Side-chain replacements in a minibinder against an Acetatifactor AAA family ATPase

Target sequence, possibly a single domain of the Acetatifactor ATPase: MLEPGEFQPYVGFTEEDVKKLCAEHHLSFEEAKRWYDGYSFDAVGSVYNPYSVMKAVVLKKFRSYWRMSSEADALEDYIAADYDGLFQAVLELLGGFETPVDTDGFNNDVQSIRNRDDMLTLLIHLGYLAYDGDAGTVRIPNEEIRIEFSKSVREVKSSEACPGFL

Starting minibinder, 79 residues: HMSEEEKKEALRVAVKQMIENDFPEIFFGKEEDKEELIEELKEEAYEFAKILGGIEKEFVDEQFEEFLELYRALVASSN

A model of the two together, with the target as the first chain:
């Protein structure tokens, strides 16, 4: 999702909502921000995923709660193959870099993916990458998402499974 | 300050994500395990409703029924 659709409601907790919940439930707002912030929209500012925040409140523990969707799972094969440099891009994102992306012309159909930038654009649409429209770049938005990408990288390395090759 | 409508929409988004998070087990798991899992997810969603405040259990159940029906239809249409 390069931008939310015009007038499409985007529902999520504001920073003030999360501060209130953390205070009421004796949780660190700074940790909640590290784990779940990173999505920002011009008109709204920071927006937090309600599922992840409420799971953390119920369980009193910050960790990854939001798993990649089945559409994102389809990209694991492309990542494992380093299709058009996608594995390298994921490593750069995990290293804390922002990666250039051209989002034009992609219709968000997995069957229509032709290059790395189409795959990165799909990840923006699914909410796994944050897009900076001024810079034309993507980044990993927070710790929850970083953990999920790290799992994908470890699975690729594990499929090469021979203890003597490390 | 969240309005009552905003609270309900936040709950609805959370239920959708909860079902999607366990999609394989809900729709392709053993029948006896599916029923138990759905009940566990409903209990957790009731806790979400308490966190938000002002949301009846009936509303939570309606969100589950709606998304489960939607996703069952999508799974059936993909065969």
């Amino acid at each position: 999702m390069l931008e939310p659709g015009e007038f499409q409601p985007y529902v999520g907790f504001t920073e003030e909502d999360v501060k209130k919940l953390c205070a009421e439930h004796h949780l660190s707002f700074e940790e909640a921000k590290r784990w779940y912030d990173g999505y920002s929209f011009d008109a709204v500012g920071s927006v937090y995923n309600p599922y992840s925040v409420m799971k953390a409140v119920v369980l009193k523990k910050f960790r990854s709660y939001w798993r990649m969707s089945s559409e994102a799972d389809a990209l694991e094969d492309y990542i494992a193959a380093d299709y058009d440099g996608l594995f390298q891009a994921v490593l750069e994102l995990l290293g804390g870099f922002e990666t250039p992306v051209d989002t034009d012309g992609f219709n968000n159909d997995v069957q229509s993916i032709r290059n790395r930038d189409d795959m990165l654009t799909l990840l923006i649409h699914l909410g796994y990458l944050a897009y900076d429209g001024d810079a034309g770049t993507v980044r990993i938005p927070n710790e929850e998402i970083r953990i999920e990408f790290s799992k994908s990288v470890r699975e690729v390395k594990s499929s090469e499974a021979c203890p003597g090759f490390l | 300050h969240m309005s009552e409508e905003e609270k309900k929409e936040a709950l609805r988004v959370a239920v959708k994500q909860m079902i999607e998070n366990d999609f394989p087990e809900i729709f392709f798991g053993k029948e006896e395990d599916k029923e138990e899992l759905i009940e566990e997810l409903k209990e957790e969603a009731y806790e979400f409703a308490k966190i938000l405040g002002g949301i009846e259990k009936e509303f939570v159940d309606e969100q589950f029924e709606e998304f489960l029906e939607l996703y069952r239809a999508l799974v059936a249409s993909s065969n």

The site combined a helical patch of the target (Pro50, Tyr51, Met54, Lys55, Val57, Val58) with nearby loop residues, including Phe13, Asn49, Tyr65 and Arg67. Binder helix 1 ran past target Pro50 and Tyr51 toward Arg67, while helix 2 lay against the stretch from Tyr51 to Val58. All structures and outcomes here were computed by structure prediction, and none was checked experimentally. Each step altered the parent sequence, meaning the best design up to that point.

Step 1. E47K replaced a helix 2 glutamate that only grazed target Val58, and L70Y replaced a helix 3 leucine with no stable target contact. The pair was predicted to be affinity-enhancing. Lys47 packed against Val58, Tyr70 reached target Pro4 and Gly5, and binder Glu9 gained contacts with target Met1 and Leu2. Lysine's hydrocarbon stem and tyrosine's ring may each have covered more surface, although their contributions were not separated. Both were carried into the new parent sequence.

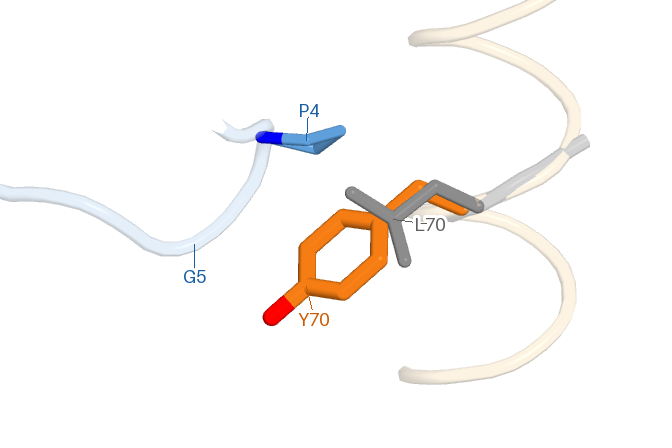
L70Y beside target Pro4 and Gly5, with the old side chain in gray, the new one in orange and target residues in blue. Each close-up shows one of several predicted models, with close polar atoms joined by dashes; the description keeps to bonds found in a majority of the models.

Step 2. D22E lengthened a helix 1 acid that formed a salt bridge with target Arg67. E44D shortened a helix 2 acid that both packed against target Lys55 and paired with its charge. This variant was a weaker predicted binder than the parent sequence, which was retained. Both salt bridges survived, but Asp44 no longer packed against Lys55, and binder Glu9 lost its contacts with the target's N-terminus. Preserving charge was apparently not enough.

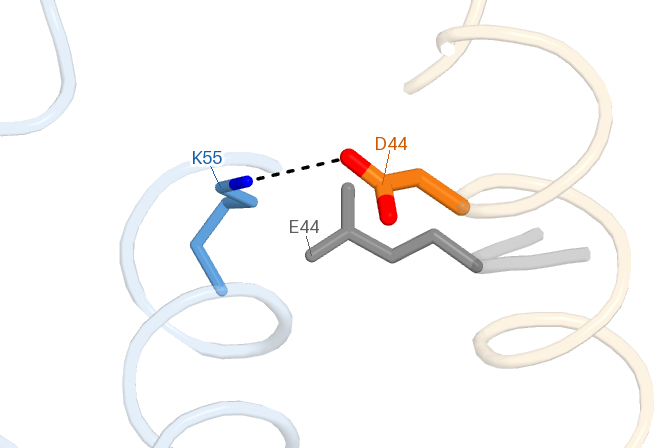
E44D beside target Lys55.

Step 3. E9S replaced the helix 1 glutamate touching target Met1, Leu2 and Val11. F48R replaced the helix 2 ring that rested against target Tyr51, Met54, Lys55 and Val58. The binder was now expected to engage the target far less readily, and the pair was dropped. No reliable bound arrangement emerged. A positive charge on a largely nonpolar patch beside Lys55 was a plausible cause, though the shorter Ser9 may have contributed.

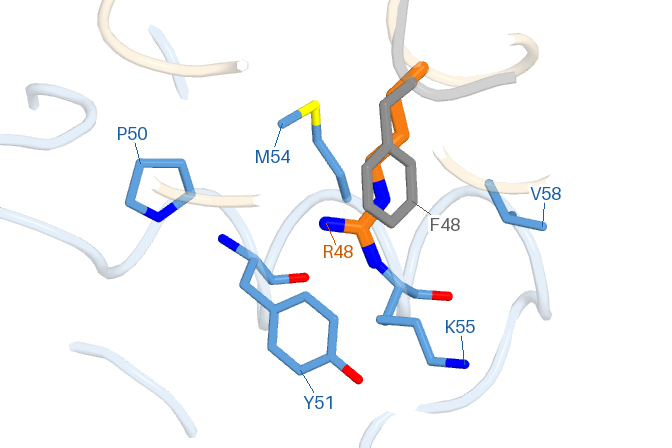
F48R, overlaid on the parent's pose, with target Pro50, Tyr51, Met54, Lys55 and Val58.

Step 4. Q17N shortened a helix 1 glutamine that hydrogen-bonded to target Asn49 and packed against Tyr51 and Trp66. E44R reversed the charge of the residue paired with target Lys55. The pair was predicted to be strongly affinity-reducing and was not kept. The complex could not be modelled with confidence. Arg44 would have turned an attraction to Lys55 into repulsion, but its effect was not isolated from that of Asn17.

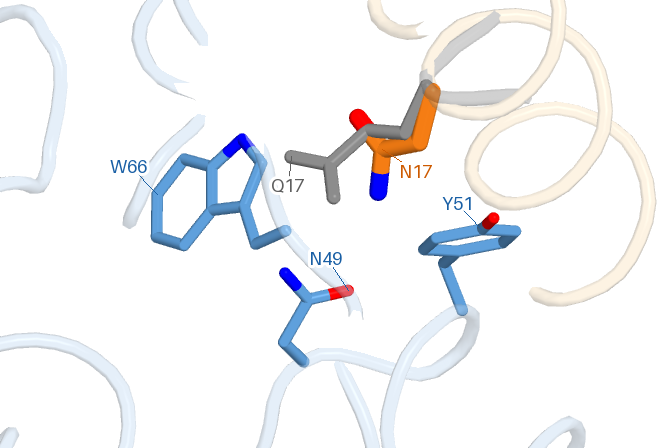
Q17N, overlaid on the parent's pose, with target Asn49, Tyr51 and Trp66.

Step 5. Q17M exchanged the amide bonded to target Asn49 for a nonpolar side chain of similar length, and F67W enlarged a helix 3 ring lying on target Pro4. The variant was modelled as a weaker binder than the parent sequence and was discarded. Met17 packed against target Asn49, Tyr51 and Trp66 but lacked the hydrogen bond. Trp67 made no lasting target contact, and binder Ala10 lost touch with target Pro50. Any of these losses could have mattered.

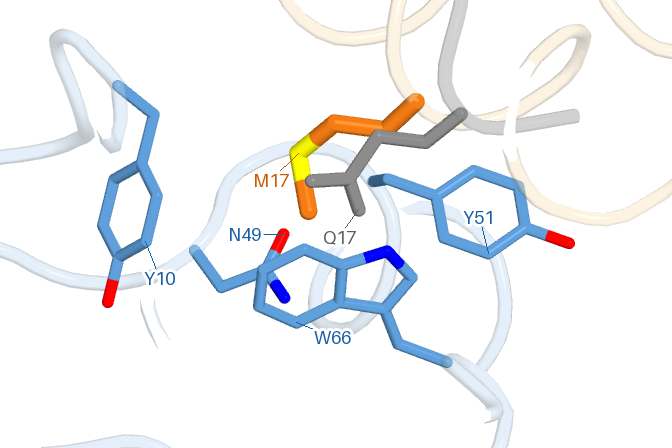
Q17M among target Tyr10, Asn49, Tyr51 and Trp66.

Step 6. F48M replaced the ring spanning target Tyr51, Met54, Lys55 and Val58, while Y71W replaced a helix 3 tyrosine that brushed target Pro4. With these replacements the binder was predicted to bind less readily, so the parent sequence stood. Met48 reached only Met54 and Lys55, and Trp71 had no stable target contact. A flexible, narrow side chain probably covered this patch less well than a flat ring, even though both were hydrophobic.

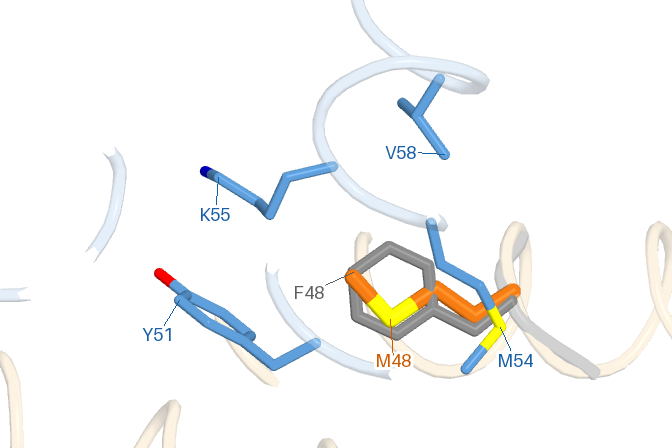
F48M with target Tyr51, Met54, Lys55 and Val58.

Step 7. F67N and Y71K put polar residues in place of two helix 3 aromatics, the first packed against target Pro4 and the second barely reaching it. The computed effect was roughly affinity-neutral, and neither was adopted. Neither new residue held a target contact, and binder Glu9 and Arg12 lost contacts with target Leu2 and Met1, respectively. These peripheral interactions seemed to contribute little.

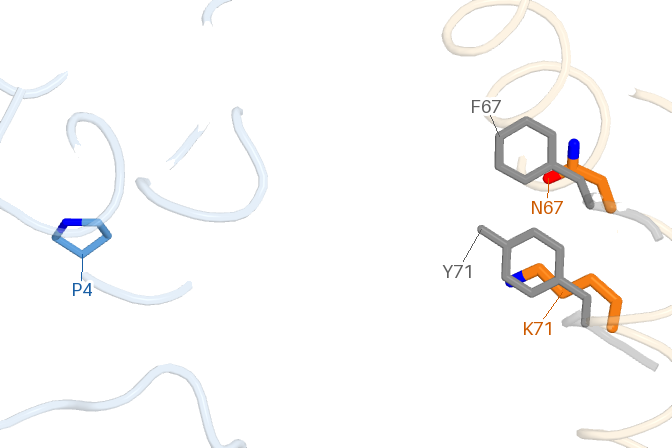
F67N and Y71K near target Pro4.

Step 8. K16R replaced a helix 1 lysine that touched target Leu2, and F48Y added a hydroxyl to the ring lying on target Tyr51, Met54, Lys55 and Val58. In predicted binding, this variant was about the same as the parent sequence, which remained in place. Arg16 hydrogen-bonded to the backbone of target Glu6, while binder Glu9 lost its hold on Leu2. Tyr48 kept all of phenylalanine's packing partners, consistent with a preference for an aromatic ring there.

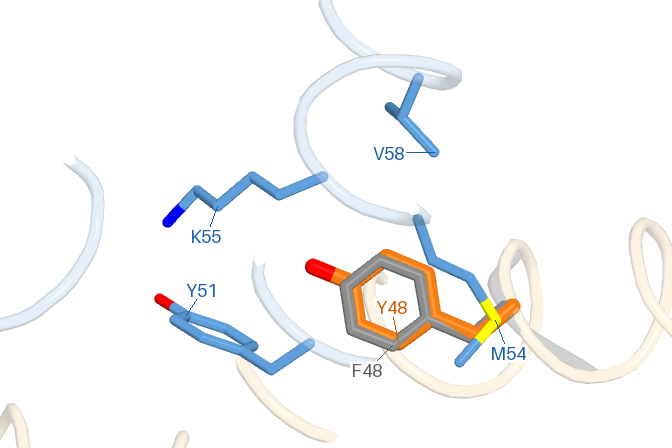
F48Y with target Tyr51, Met54, Lys55 and Val58.

Step 9. K16R, at the lysine touching target Leu2, was combined with E44D, at the glutamate lying against target Lys55. The binder was now expected to bind less readily, and the pair was set aside. Arg16 again bonded to the Glu6 backbone, and Asp44 again kept the salt bridge without the packing. Binder Gln17 gained a bond to the backbone of target Tyr51 but lost contact with Trp66. Because K16R had appeared in a neutral pair and E44D in another unfavorable one, the shortened acid was the likelier cause.

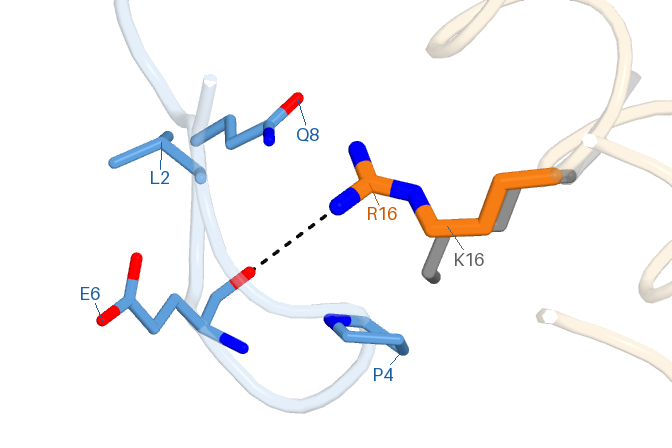
K16R with target Leu2, Pro4, Glu6 and Gln8.

Step 10. I51Y enlarged a helix 2 residue that packed against target Val57, and E66D shortened a helix 3 glutamate that touched target Pro4. The prediction marked the pair as strongly affinity-reducing, and it was rejected. No dependable docking geometry was obtained. Tyrosine may have been too bulky for the space beside Val57, although a role for Asp66 could not be excluded.

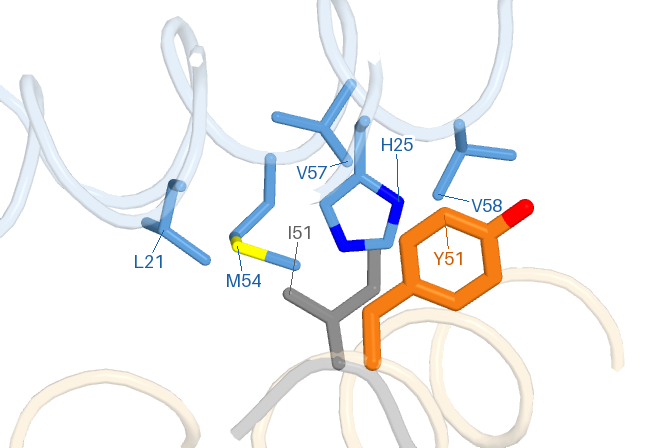
I51Y with target Leu21, His25, Met54, Val57 and Val58.

Step 11. E25K reversed a helix 1 charge that formed a salt bridge with target Arg67. F48S substituted a small polar residue for the ring covering target Tyr51, Met54, Lys55 and Val58. This variant was a much weaker predicted binder than the parent sequence and was not carried forward. Its placement on the target was uncertain. Repulsion from Arg67 and the loss of central hydrophobic packing were both credible explanations.

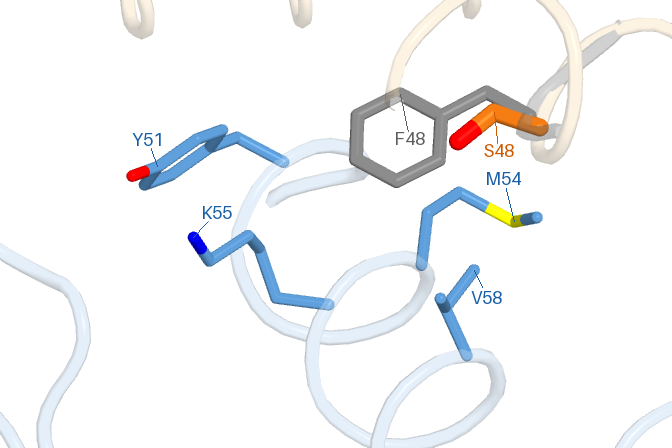
F48S with target Tyr51, Met54, Lys55 and Val58.

Step 12. E44K placed a positive charge at the position paired with target Lys55, and F59Q replaced a helix 3 ring that touched target Met1. The binder was predicted to bind far less readily, leaving the parent sequence unchanged. As in step 4, a basic residue at position 44 coincided with the absence of a trustworthy bound structure, which suggested repulsion from Lys55. Removing Phe59 might also have loosened the binder's own helix packing.

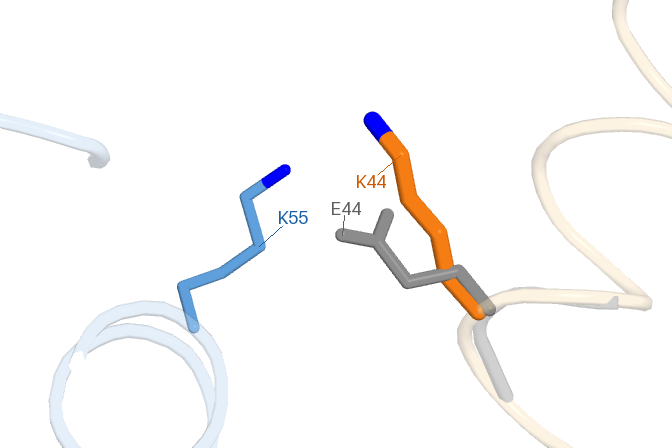
E44K, overlaid on the parent's pose, beside target Lys55.

Step 13. M18L replaced a helix 1 methionine resting on target Tyr51, and I51V trimmed the isoleucine against target Val57. The pair was computed to be approximately affinity-neutral and was not adopted. Leu18 and Val51 kept the same partners, although the binder shifted on the target and its Glu9 lost contact with Met1 and Leu2. Both positions appeared to tolerate modest aliphatic changes.

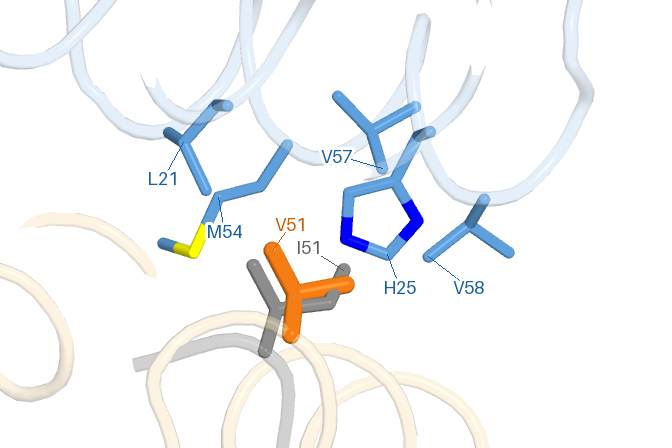
I51V with target Leu21, His25, Met54, Val57 and Val58.

Step 14. N21Q lengthened a helix 1 asparagine that hydrogen-bonded to target Tyr51 and to the backbone of Tyr65 and Arg67, and packed against Tyr51, Trp66 and Arg67. L74K replaced a helix 3 leucine with no persistent target contact. The variant was a stronger predicted binder and became the parent sequence. Gln21 kept the bonds to the target backbone and the packing on Trp66 and Arg67 but gave up Tyr51, while Lys74 made no steady contact. Binder Gln17 also lost touch with Trp66. The contacts did not explain the gain, and neither replacement could be credited alone.

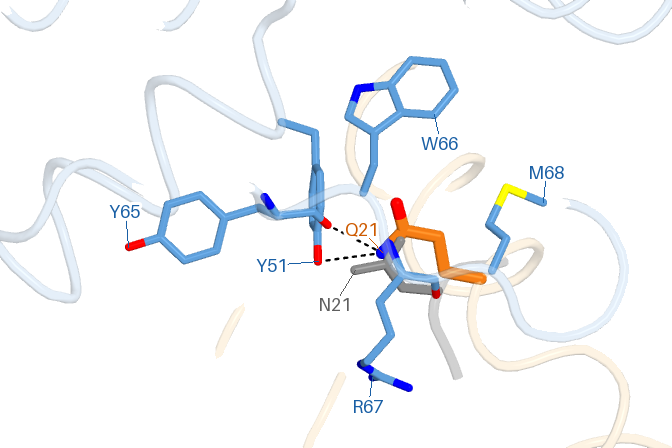
N21Q with target Tyr51, Tyr65, Trp66, Arg67 and Met68.

Step 15. Q17N shortened the glutamine that bonded to target Asn49 and packed against Tyr51, and E20N neutralized a helix 1 glutamate without a stable target contact. The binder was now expected to bind less readily, and the parent sequence was kept. Asn17 preserved both interactions and Asn20 touched target Pro4 and Gly5, but binder Gln21 lost its bond to the Tyr65 backbone. The shorter amide may have drawn helix 1 into a less favorable position. This milder outcome also suggested that Arg44 accounted for much of the loss in step 4.

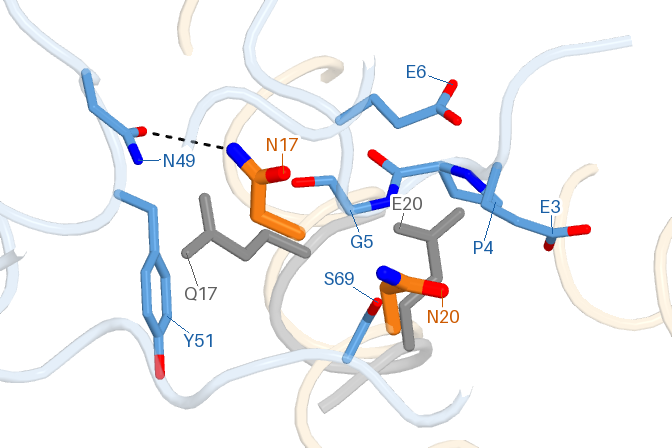
Q17N and E20N with target Glu3, Pro4, Gly5, Glu6, Asn49, Tyr51 and Ser69.

The best design overall came from step 14 and carried N21Q, E47K, L70Y and L74K. Its interface was modelled with confidence, and it was predicted to bind far better than the starting design.

Final sequence: HMSEEEKKEALRVAVKQMIEQDFPEIFFGKEEDKEELIEELKEEAYKFAKILGGIEKEFVDEQFEEFLEYYRAKVASSN

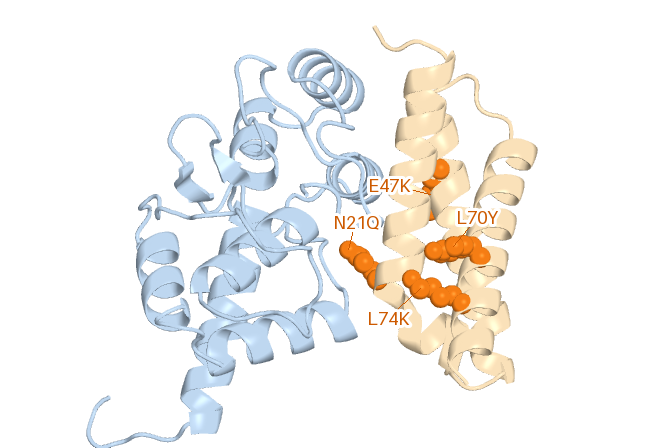
The final complex, with the target in pale blue, the binder in pale orange and side chains that differ from the start as orange spheres.

For this target, the predictions favored a hydrophobic center on binder helix 2. Position 48 was best served by phenylalanine or tyrosine over target Tyr51, Met54, Lys55 and Val58, with isoleucine or valine at position 51 against Val57. Binder Leu52, never varied, extended this packing to target Phe13 and Met54. Alongside, the predictions favored glutamate at position 44, long enough both to pair with and to pack against Lys55, and the best design had Lys47 on Val58.

On helix 1, the favored arrangement had Gln17 bonding to target Asn49, methionine or leucine at position 18 on Tyr51, Gln21 bonding to the Tyr65 and Arg67 backbone, and acids at positions 22 and 25 near Arg67. Contacts with the target's N-terminus seemed less important, and even that of Tyr70 was not evident in the final model. The predictions argued against positive charges facing Lys55 or Arg67, aspartate at position 44, non-aromatic residues at 48, a bulky ring at 51, and asparagine or methionine at 17. Because every replacement was tested in a pair, these preferences remained inferences.